The target is an alkaline proteinase inhibitor/outer membrane lipoprotein Omp19 domain-containing protein from Methylobacteriaceae.

Target sequence: MVATGRSSVVGSWNATDAAGSCKVSLSSTPSLDLYKASAAGCGNKDLAKVSAWDFRDGEVYLYQPGGTVTARLRQAGGGLEGALSKSGAQLSMAR

Starting minibinder sequence: GFISESELSPAERRIADRLERAAKRNGLRAYFWYKRVPSGSKIIVYLPDSDEWFLYFNSKDAPNRWRRQDLKTTAEIRAALQ

A model of the two together, with the target as the first chain:
């Protein structure tokens, strides 16, 4: 059984990209039409700016101020996988 | 310039409806201002209970593509309202 809702991805994640690893938190706290997110200790400057997220069609969208999508992440094997929108580099998040 | 809710284009109406539904779904009081500038359309949203301001904006080239800016300083808020 695969239960894939927004609540299933809420929480703290270890994000990994070419610049290393850091912590990304996806909150259930609303931010009007999005949800609050934060990033800590990220070497990638776009990932470090993440401030909001949304859950659409089973994917996690990470946003930075100004409304730019930092990444789209699909659910894969209990984690989240995708690419940083600006560089195209691989981004994975696990917990 | 500022425009009334009755003057909204289809693109402006769609996002305004989405934002109103989001505010209602989350139990948030929200105030809306609608404005057109040479580069496109603006919607300014204020949530009085949390004292939060948002700017949603598009460009004339892609009127259905909206971006959001969280306005954090008095200067940013003033600029959005001008």
């Amino acid at each position: 059984m695969v239960a894939t809702g927004r609540s299933s991805v809420v929480g703290s994640w270890n994000a990994t990209d070419a610049a290393g690893s850091c912590k990304v938190s996806l909150s259930s706290t609303p931010s009007l039409d999005l949800y609050k997110a934060s990033a800590a200790g990220c070497g990638n400057k776009d990932l470090a700016k993440v401030s909001a997220w949304d859950f659409r069609d089973g994917e996690v969208y990470l946003y930075q101020p100004g409304g730019t999508v930092t990444a789209r992440l699909r659910q894969a094997g209990g984690g989240l996988e995708g690419a940083l929108s600006k560089s195209g580099a691989q981004l994975s998040m696990a917990r | 310039g500022f425009i009334s809710e009755s003057e909204l284009s289809p693109a402006e109406r769609r996002i305004a409806d989405r934002l109103e539904r989001a505010a209602k779904r989350n139990g948030l009081r929200a105030y809306f201002w609608y404005k057109r500038v040479p580069s496109g359309s603006k919607i300014i949203v204020y949530l009085p209970d949390s004292d939060e301001w948002f700017l949603y904006f598009n460009s004339k080239d892609a009127p259905n593509r909206w971006r959001r800016q969280d306005l954090k300083t008095t200067a940013e808020i003033r600029a959005a309202l001008q």

All structures and binding outcomes described here come from prediction, and none has been measured.

## Step 1: binder Leu19

Leucine 19 to glycine: a worse binder by prediction. In the starting design, Leu19 lies in the binder's first helix and rests against target Leu32 and Asp33. Glycine has no side chain to fill that space and tends to destabilize helices, and either effect could explain why the variant has no reliable placement on the target. The starting design remains the incumbent, the best design so far.

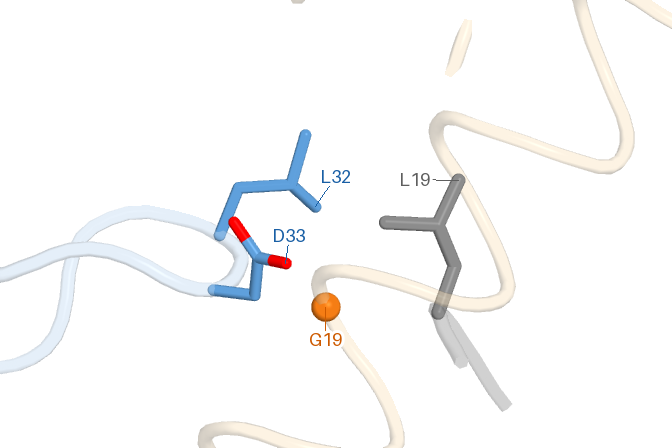
Binder leucine 19 to glycine beside target Leu32 and Asp33, with the old side chain in gray, the new residue in orange and target residues in blue. In every panel, a dashed line is a polar contact in that particular model; the text goes by what most predictions agree on, which may be fewer bonds.

## Step 2: binder Glu52

Modelling glutamate 52 to arginine suggests poorer binding to the target. Glu52, in the binder's third strand, forms a salt bridge with target Lys36. Arginine reverses the charge, probably turning attraction into repulsion, and no dependable complex emerges. Glu52 is kept.

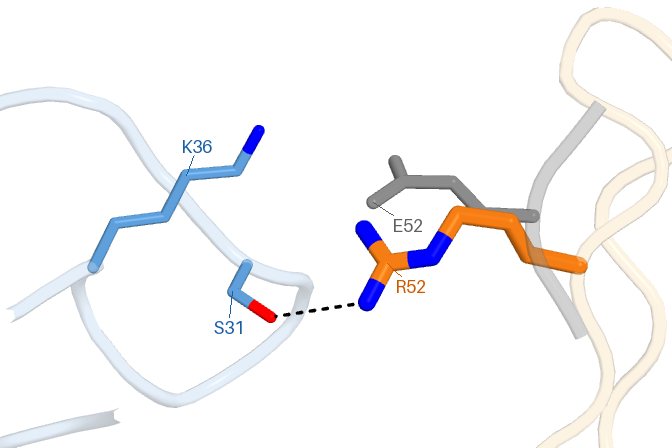
Binder glutamate 52 to arginine, with target Ser31 and Lys36.

## Step 3: binder Glu52

Following the replacement of glutamate 52 to asparagine, the binder is expected to hold the target less tightly. Asparagine is shorter and neutral, so it cannot reproduce the salt bridge to target Lys36, and the variant's docking is uncertain. Together with the arginine result, this suggests that the negative charge itself is useful here. The incumbent stands.

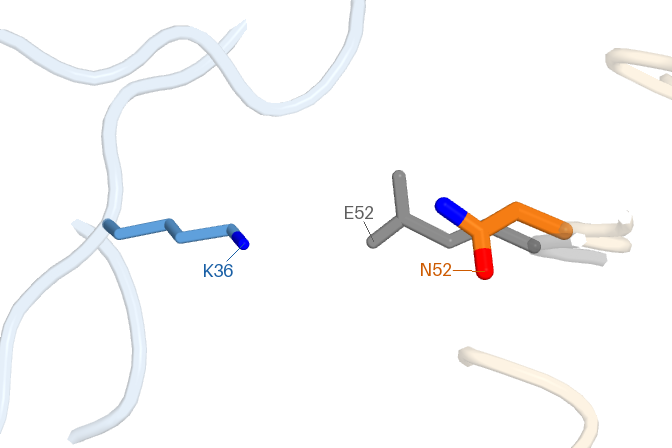
Binder glutamate 52 to asparagine, with target Lys36.

## Step 4: binder Tyr56

Taken alone, the tyrosine 56 to methionine variant may well bind less tightly than the incumbent, according to the prediction. Tyr56, also in the third strand, lies against target Leu32 and Asp33 and hydrogen bonds to the aspartate. Methionine is hydrophobic but offers neither the flat ring nor the hydroxyl, which may be why no well-defined complex is found. The replacement is discarded.

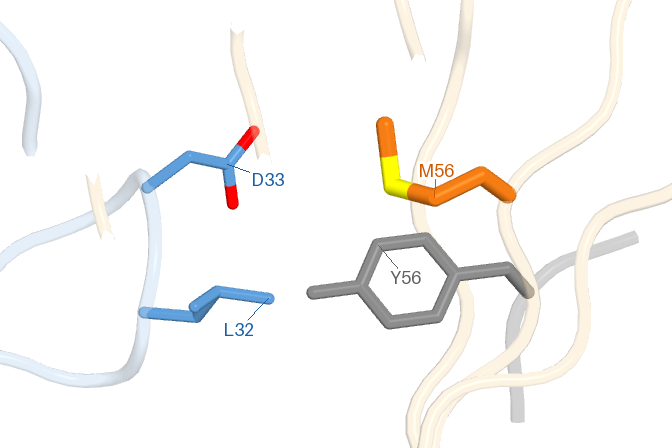
Binder tyrosine 56 to methionine, with target Leu32 and Asp33.

## Step 5: binder Tyr56

The binder bearing tyrosine 56 to asparagine is predicted to underperform the incumbent. Its position on the target is unresolved. Asparagine can donate hydrogen bonds, but is probably too short to reach target Asp33 and cover target Leu32 as tyrosine does. Neither the polar nor the hydrophobic substitute matches a residue with both qualities, and Tyr56 stays.

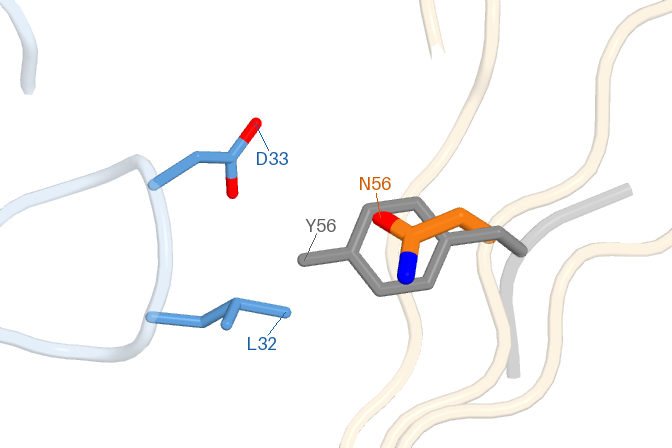
Binder tyrosine 56 to asparagine, with target Leu32 and Asp33.

## Step 6: binder Leu19

Leucine 19 to tyrosine: a worse binder as modelled. The leucine's packing against target Leu32 and Asp33 gives way to an uncertain arrangement of the two proteins. Since both glycine and a bulky aromatic fare worse, the site appears to suit a medium-sized aliphatic side chain. Leu19 is retained.

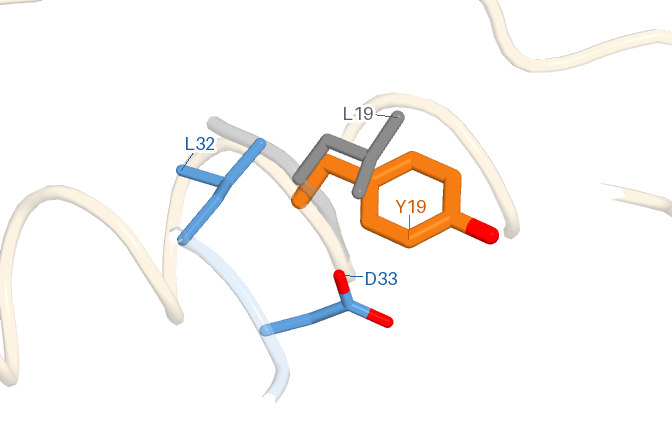
Binder leucine 19 to tyrosine, with target Leu32 and Asp33.

## Step 7: binder Arg67

Modelling arginine 67 to glutamate suggests unchanged binding. Arg67, in the binder's fourth strand, hydrogen bonds to target Thr68 and to the backbone of target Gly66, whereas glutamate makes no lasting contact. Those bonds seem to bring little net benefit, as is common for polar contacts that water can replace. The incumbent keeps Arg67.

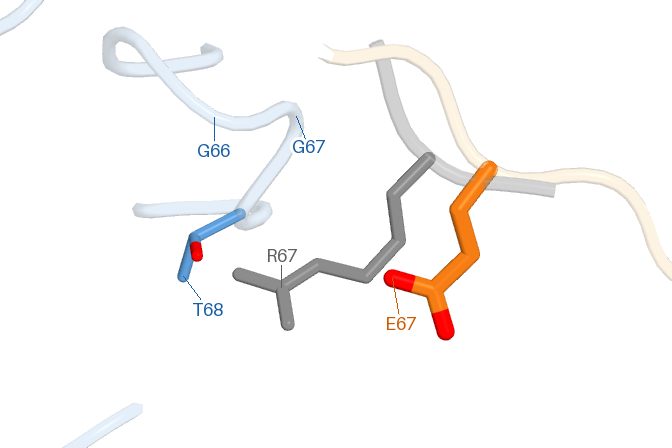
Binder arginine 67 to glutamate, with target Gly66, Gly67 and Thr68.

## Step 8: binder Asp70

Following the change of aspartate 70 to glutamate, the binder is predicted to hold the target far more tightly. Asp70, in the fourth strand, has no persistent contact with the target. Glutamate carries the same charge one methylene farther out and just grazes target Ser31. Elsewhere, binder Asn26 gains a hydrogen bond to target Tyr35, and binder Phe54 comes to rest against target Ser31.

The glutamate's own contact is too slight to explain so large a gain, which may instead reflect better seating of the interface as a whole. This variant becomes the incumbent, and Glu70 is carried forward.

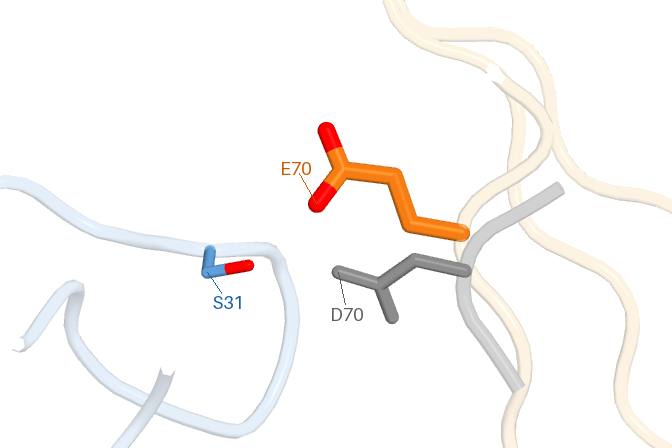
Binder aspartate 70 to glutamate, with target Ser31.

## Step 9: binder Phe54

Taken alone, the phenylalanine 54 to methionine variant may well match the new incumbent in predicted binding. Phe54, in the third strand, presses against target Ser31 and Leu32. Methionine only brushes Ser31, but binder Leu47 now meets target Leu32, possibly making up for the lost hydrophobic contact. The replacement is not adopted.

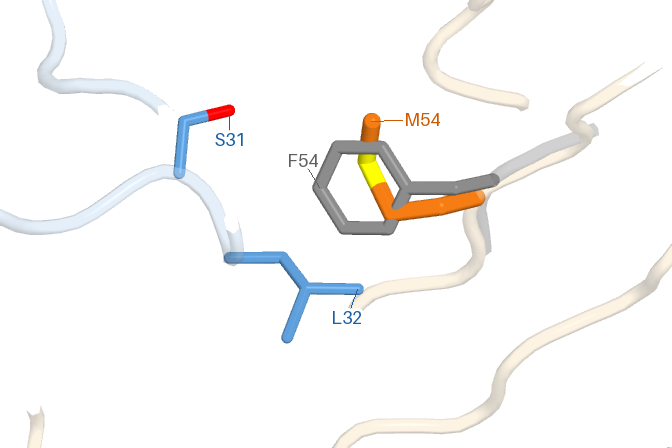
Binder phenylalanine 54 to methionine, with target Ser31 and Leu32.

## Step 10: binder Leu28

The binder bearing leucine 28 to methionine performs like the incumbent in the prediction. Leu28 reaches target Leu32 from a binder loop, while methionine has no consistent contact, and the bond from binder Asn26 to target Tyr35 is also lost. Binder Leu47 again comes against target Leu32, suggesting that the hydrophobic residues around it can partly stand in for one another. Leu28 stays.

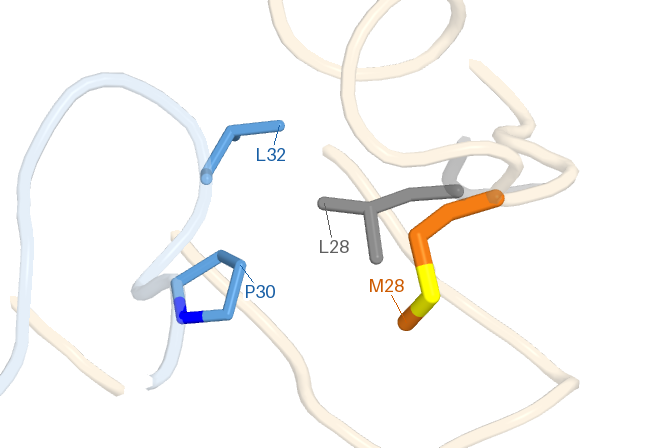
Binder leucine 28 to methionine, with target Pro30 and Leu32.

## Step 11: binder Ile15

Isoleucine 15 to methionine: no change in computed binding. At this position in the first helix, neither side chain engages the target steadily, so exchanging one hydrophobic residue for another presumably matters little to the interface. The incumbent is unchanged.

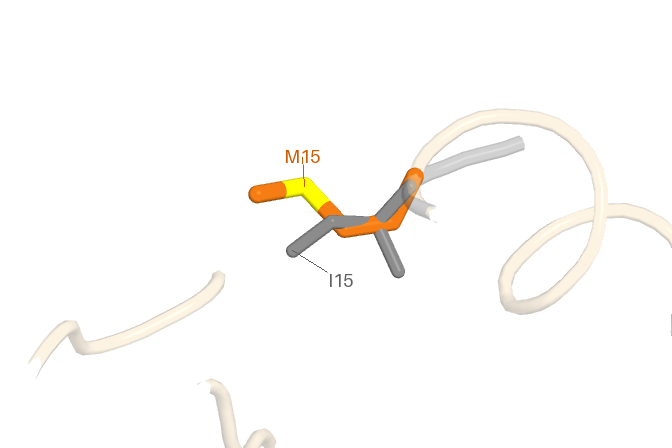
Binder isoleucine 15 to methionine, with no target residue near enough to be drawn.

## Step 12: binder Arg68

Modelling arginine 68 to methionine suggests much poorer binding. From the fourth strand, Arg68 hydrogen bonds to the side chain and backbone of target Ser31, forms a salt bridge with target Asp33 and lies along target Leu34. Its own backbone pairs with that of target Gly66 and Gly67.

Methionine resembles the aliphatic stem of arginine but lacks the charged, hydrogen-bonding guanidinium group. That loss probably explains why the variant cannot be placed reliably. Arg68 is kept.

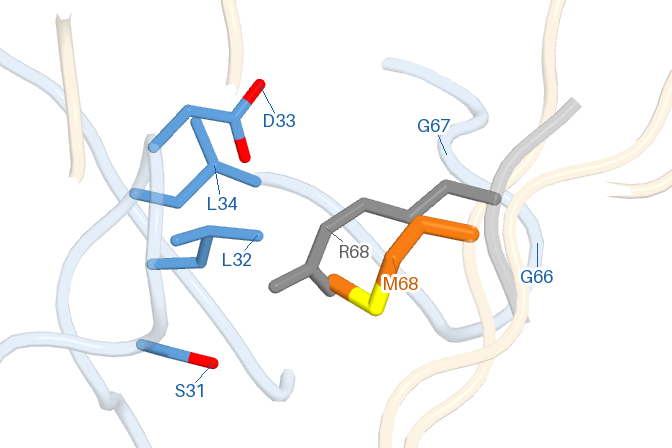
Binder arginine 68 to methionine, with target Ser31 through Leu34, Gly66 and Gly67.

## Step 13: binder Arg67

Following arginine 67 to glutamate, now alongside Glu70, the binder is expected to hold the target about as tightly as the incumbent. The arginine's hydrogen bond to the backbone of target Gly66 is reduced to a glancing contact. As in step 7, the bond appears dispensable and the charge reversal is tolerated. The replacement is not carried forward.

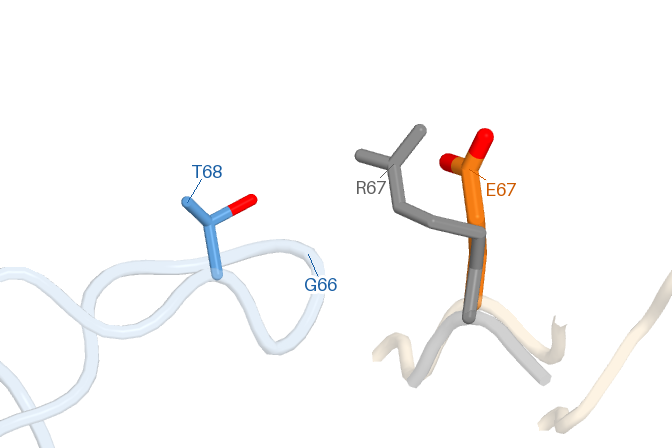
Binder arginine 67 to glutamate, with target Gly66 and Thr68.

## Step 14: binder Arg68

Taken alone, the arginine 68 to aspartate variant is predicted to bind far less tightly than the incumbent. No trustworthy bound arrangement is obtained. Aspartate is probably too short to reproduce the arginine's contacts with target Ser31 and Leu34, and it would bring a like charge toward target Asp33 in place of a salt bridge. The incumbent stands.

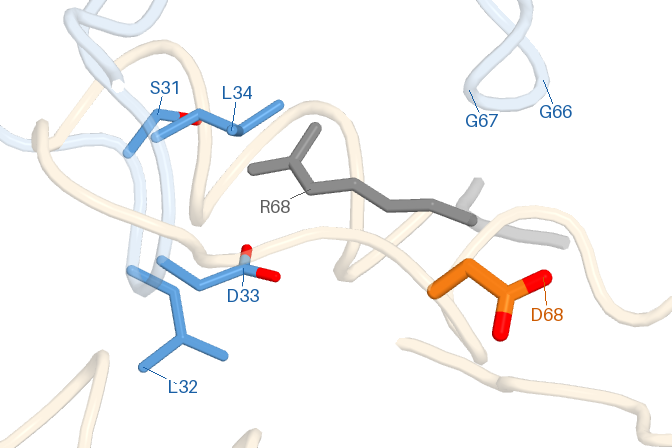
Binder arginine 68 to aspartate, overlaid on the incumbent's pose, with target Ser31 through Leu34, Gly66 and Gly67.

## Step 15: binder Asn26

The binder bearing asparagine 26 to tryptophan underperforms the incumbent by a wide margin in the prediction. Asn26, in the first helix, sits against target Pro30 and hydrogen bonds to target Tyr35 and the backbone of target Leu32. Tryptophan contacts Pro30 and Tyr35 but makes neither bond.

Binder Leu28 also parts from target Leu32, and binder Phe54 from target Ser31. New packing of binder Ala22 against target Leu32 and a hydrogen bond from binder Arg67 to target Thr68 do not offset the losses. The large ring likely shifts the interface where a small amide fits closely. Asn26 is retained.

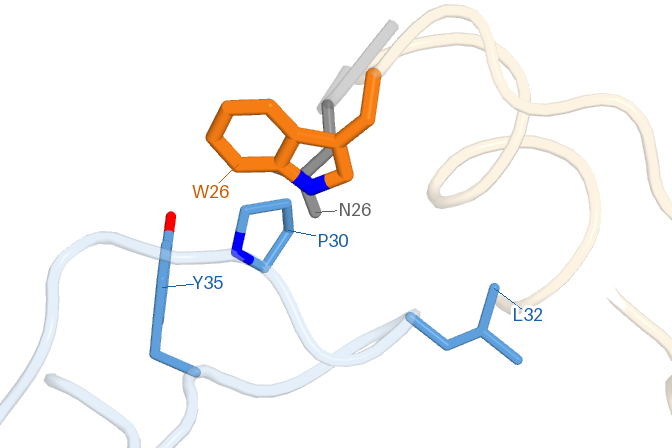
Binder asparagine 26 to tryptophan, with target Pro30, Leu32 and Tyr35.

## Step 16: binder Arg68

Arginine 68 to glutamine: a far worse binder by prediction. Glutamine preserves the hydrogen bonds to target Ser31, the packing against target Leu34 and the backbone pairing with target Gly67. It loses the salt bridge to target Asp33 and the backbone bond to target Gly66. In addition, binder Asn26 loses its bond to target Tyr35, and binder Leu28 and Phe54 come away from target Leu32.

Binder Arg67 and Gln69 now touch target Gly67 and Gly66, respectively, and binder Glu70 forms a salt bridge with target Lys36, but these gains do not compensate. Methionine, aspartate and glutamine all lack a positive charge to offer target Asp33, which is the likeliest shared cause of their results. Arg68 stays.

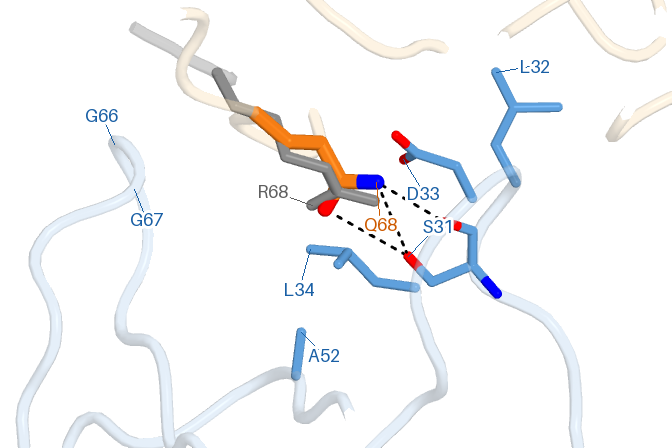
Binder arginine 68 to glutamine, with target Ser31 through Leu34, Ala52, Gly66 and Gly67.

## Step 17: binder Arg67

Modelling arginine 67 to serine suggests better binding to the target. Serine gives up the hydrogen bond to the backbone of target Gly66 and only skims that residue. Glutamate does the same in step 13 without a gain, so the contacts do not explain the improvement. A small, neutral side chain may simply sit more easily beside the backbone pairing made by binder Arg68. This variant becomes the incumbent.

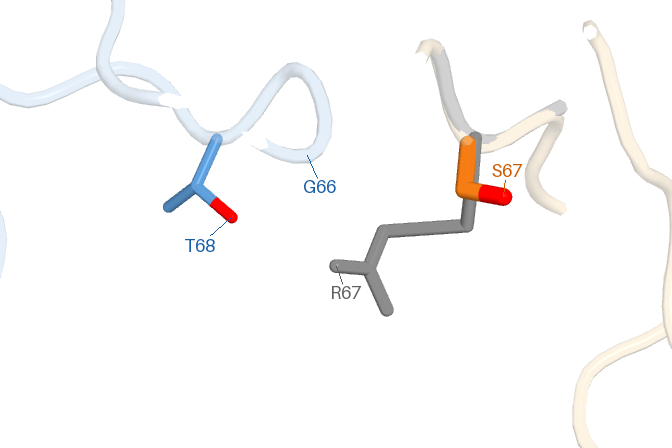
Binder arginine 67 to serine, with target Gly66 and Thr68.

## Final design and target preferences

The best design overall combines aspartate 70 to glutamate with arginine 67 to serine. It is predicted to bind far better than the starting design, and its interface is modelled with confidence.

Final binder sequence: GFISESELSPAERRIADRLERAAKRNGLRAYFWYKRVPSGSKIIVYLPDSDEWFLYFNSKDAPNRWSRQELKTTAEIRAALQ

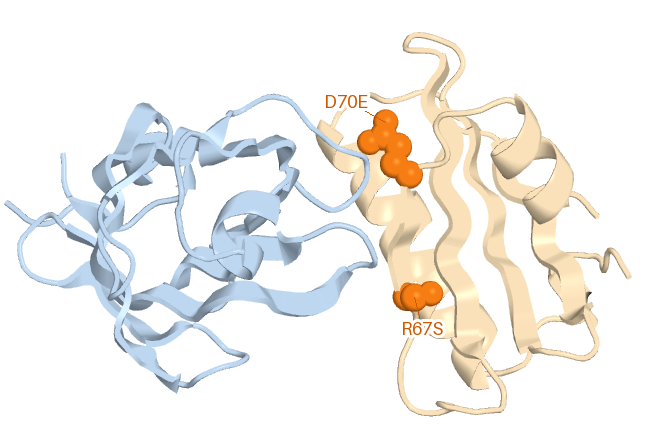
The whole final complex, with the target in pale blue, the binder in pale orange and the replaced side chains, Ser67 and Glu70, as orange spheres.

The predictions favor a binder that surrounds the target loop from Pro30 to Leu34. Target Leu32 takes hydrophobic cover from binder Leu19, Leu28, Val45, Phe54 and Tyr56. Its neighbor Asp33 takes salt bridges from binder Arg18 and Arg68, a hydrogen bond from Tyr56 and further packing from Ala22. Binder Arg18, Ala22 and Val45 are not varied, so their importance is inferred from contacts alone.

On the binder, the favored side chains are a long, positive arginine at 68, a small hydrogen-bonding amide at 26, a medium aliphatic residue at 19, a hydroxyl-bearing aromatic at 56 and an acid at 52 facing target Lys36. At the rim, glutamate at 70 and serine at 67 improve predicted binding despite scant direct contact, while methionine at 15, 28 or 54 is tolerated without benefit. The predictions argue most strongly against replacing Arg68 or putting a bulky ring at 26, and also against removing the charge at 52, giving up Tyr56, or making residue 19 much smaller or larger.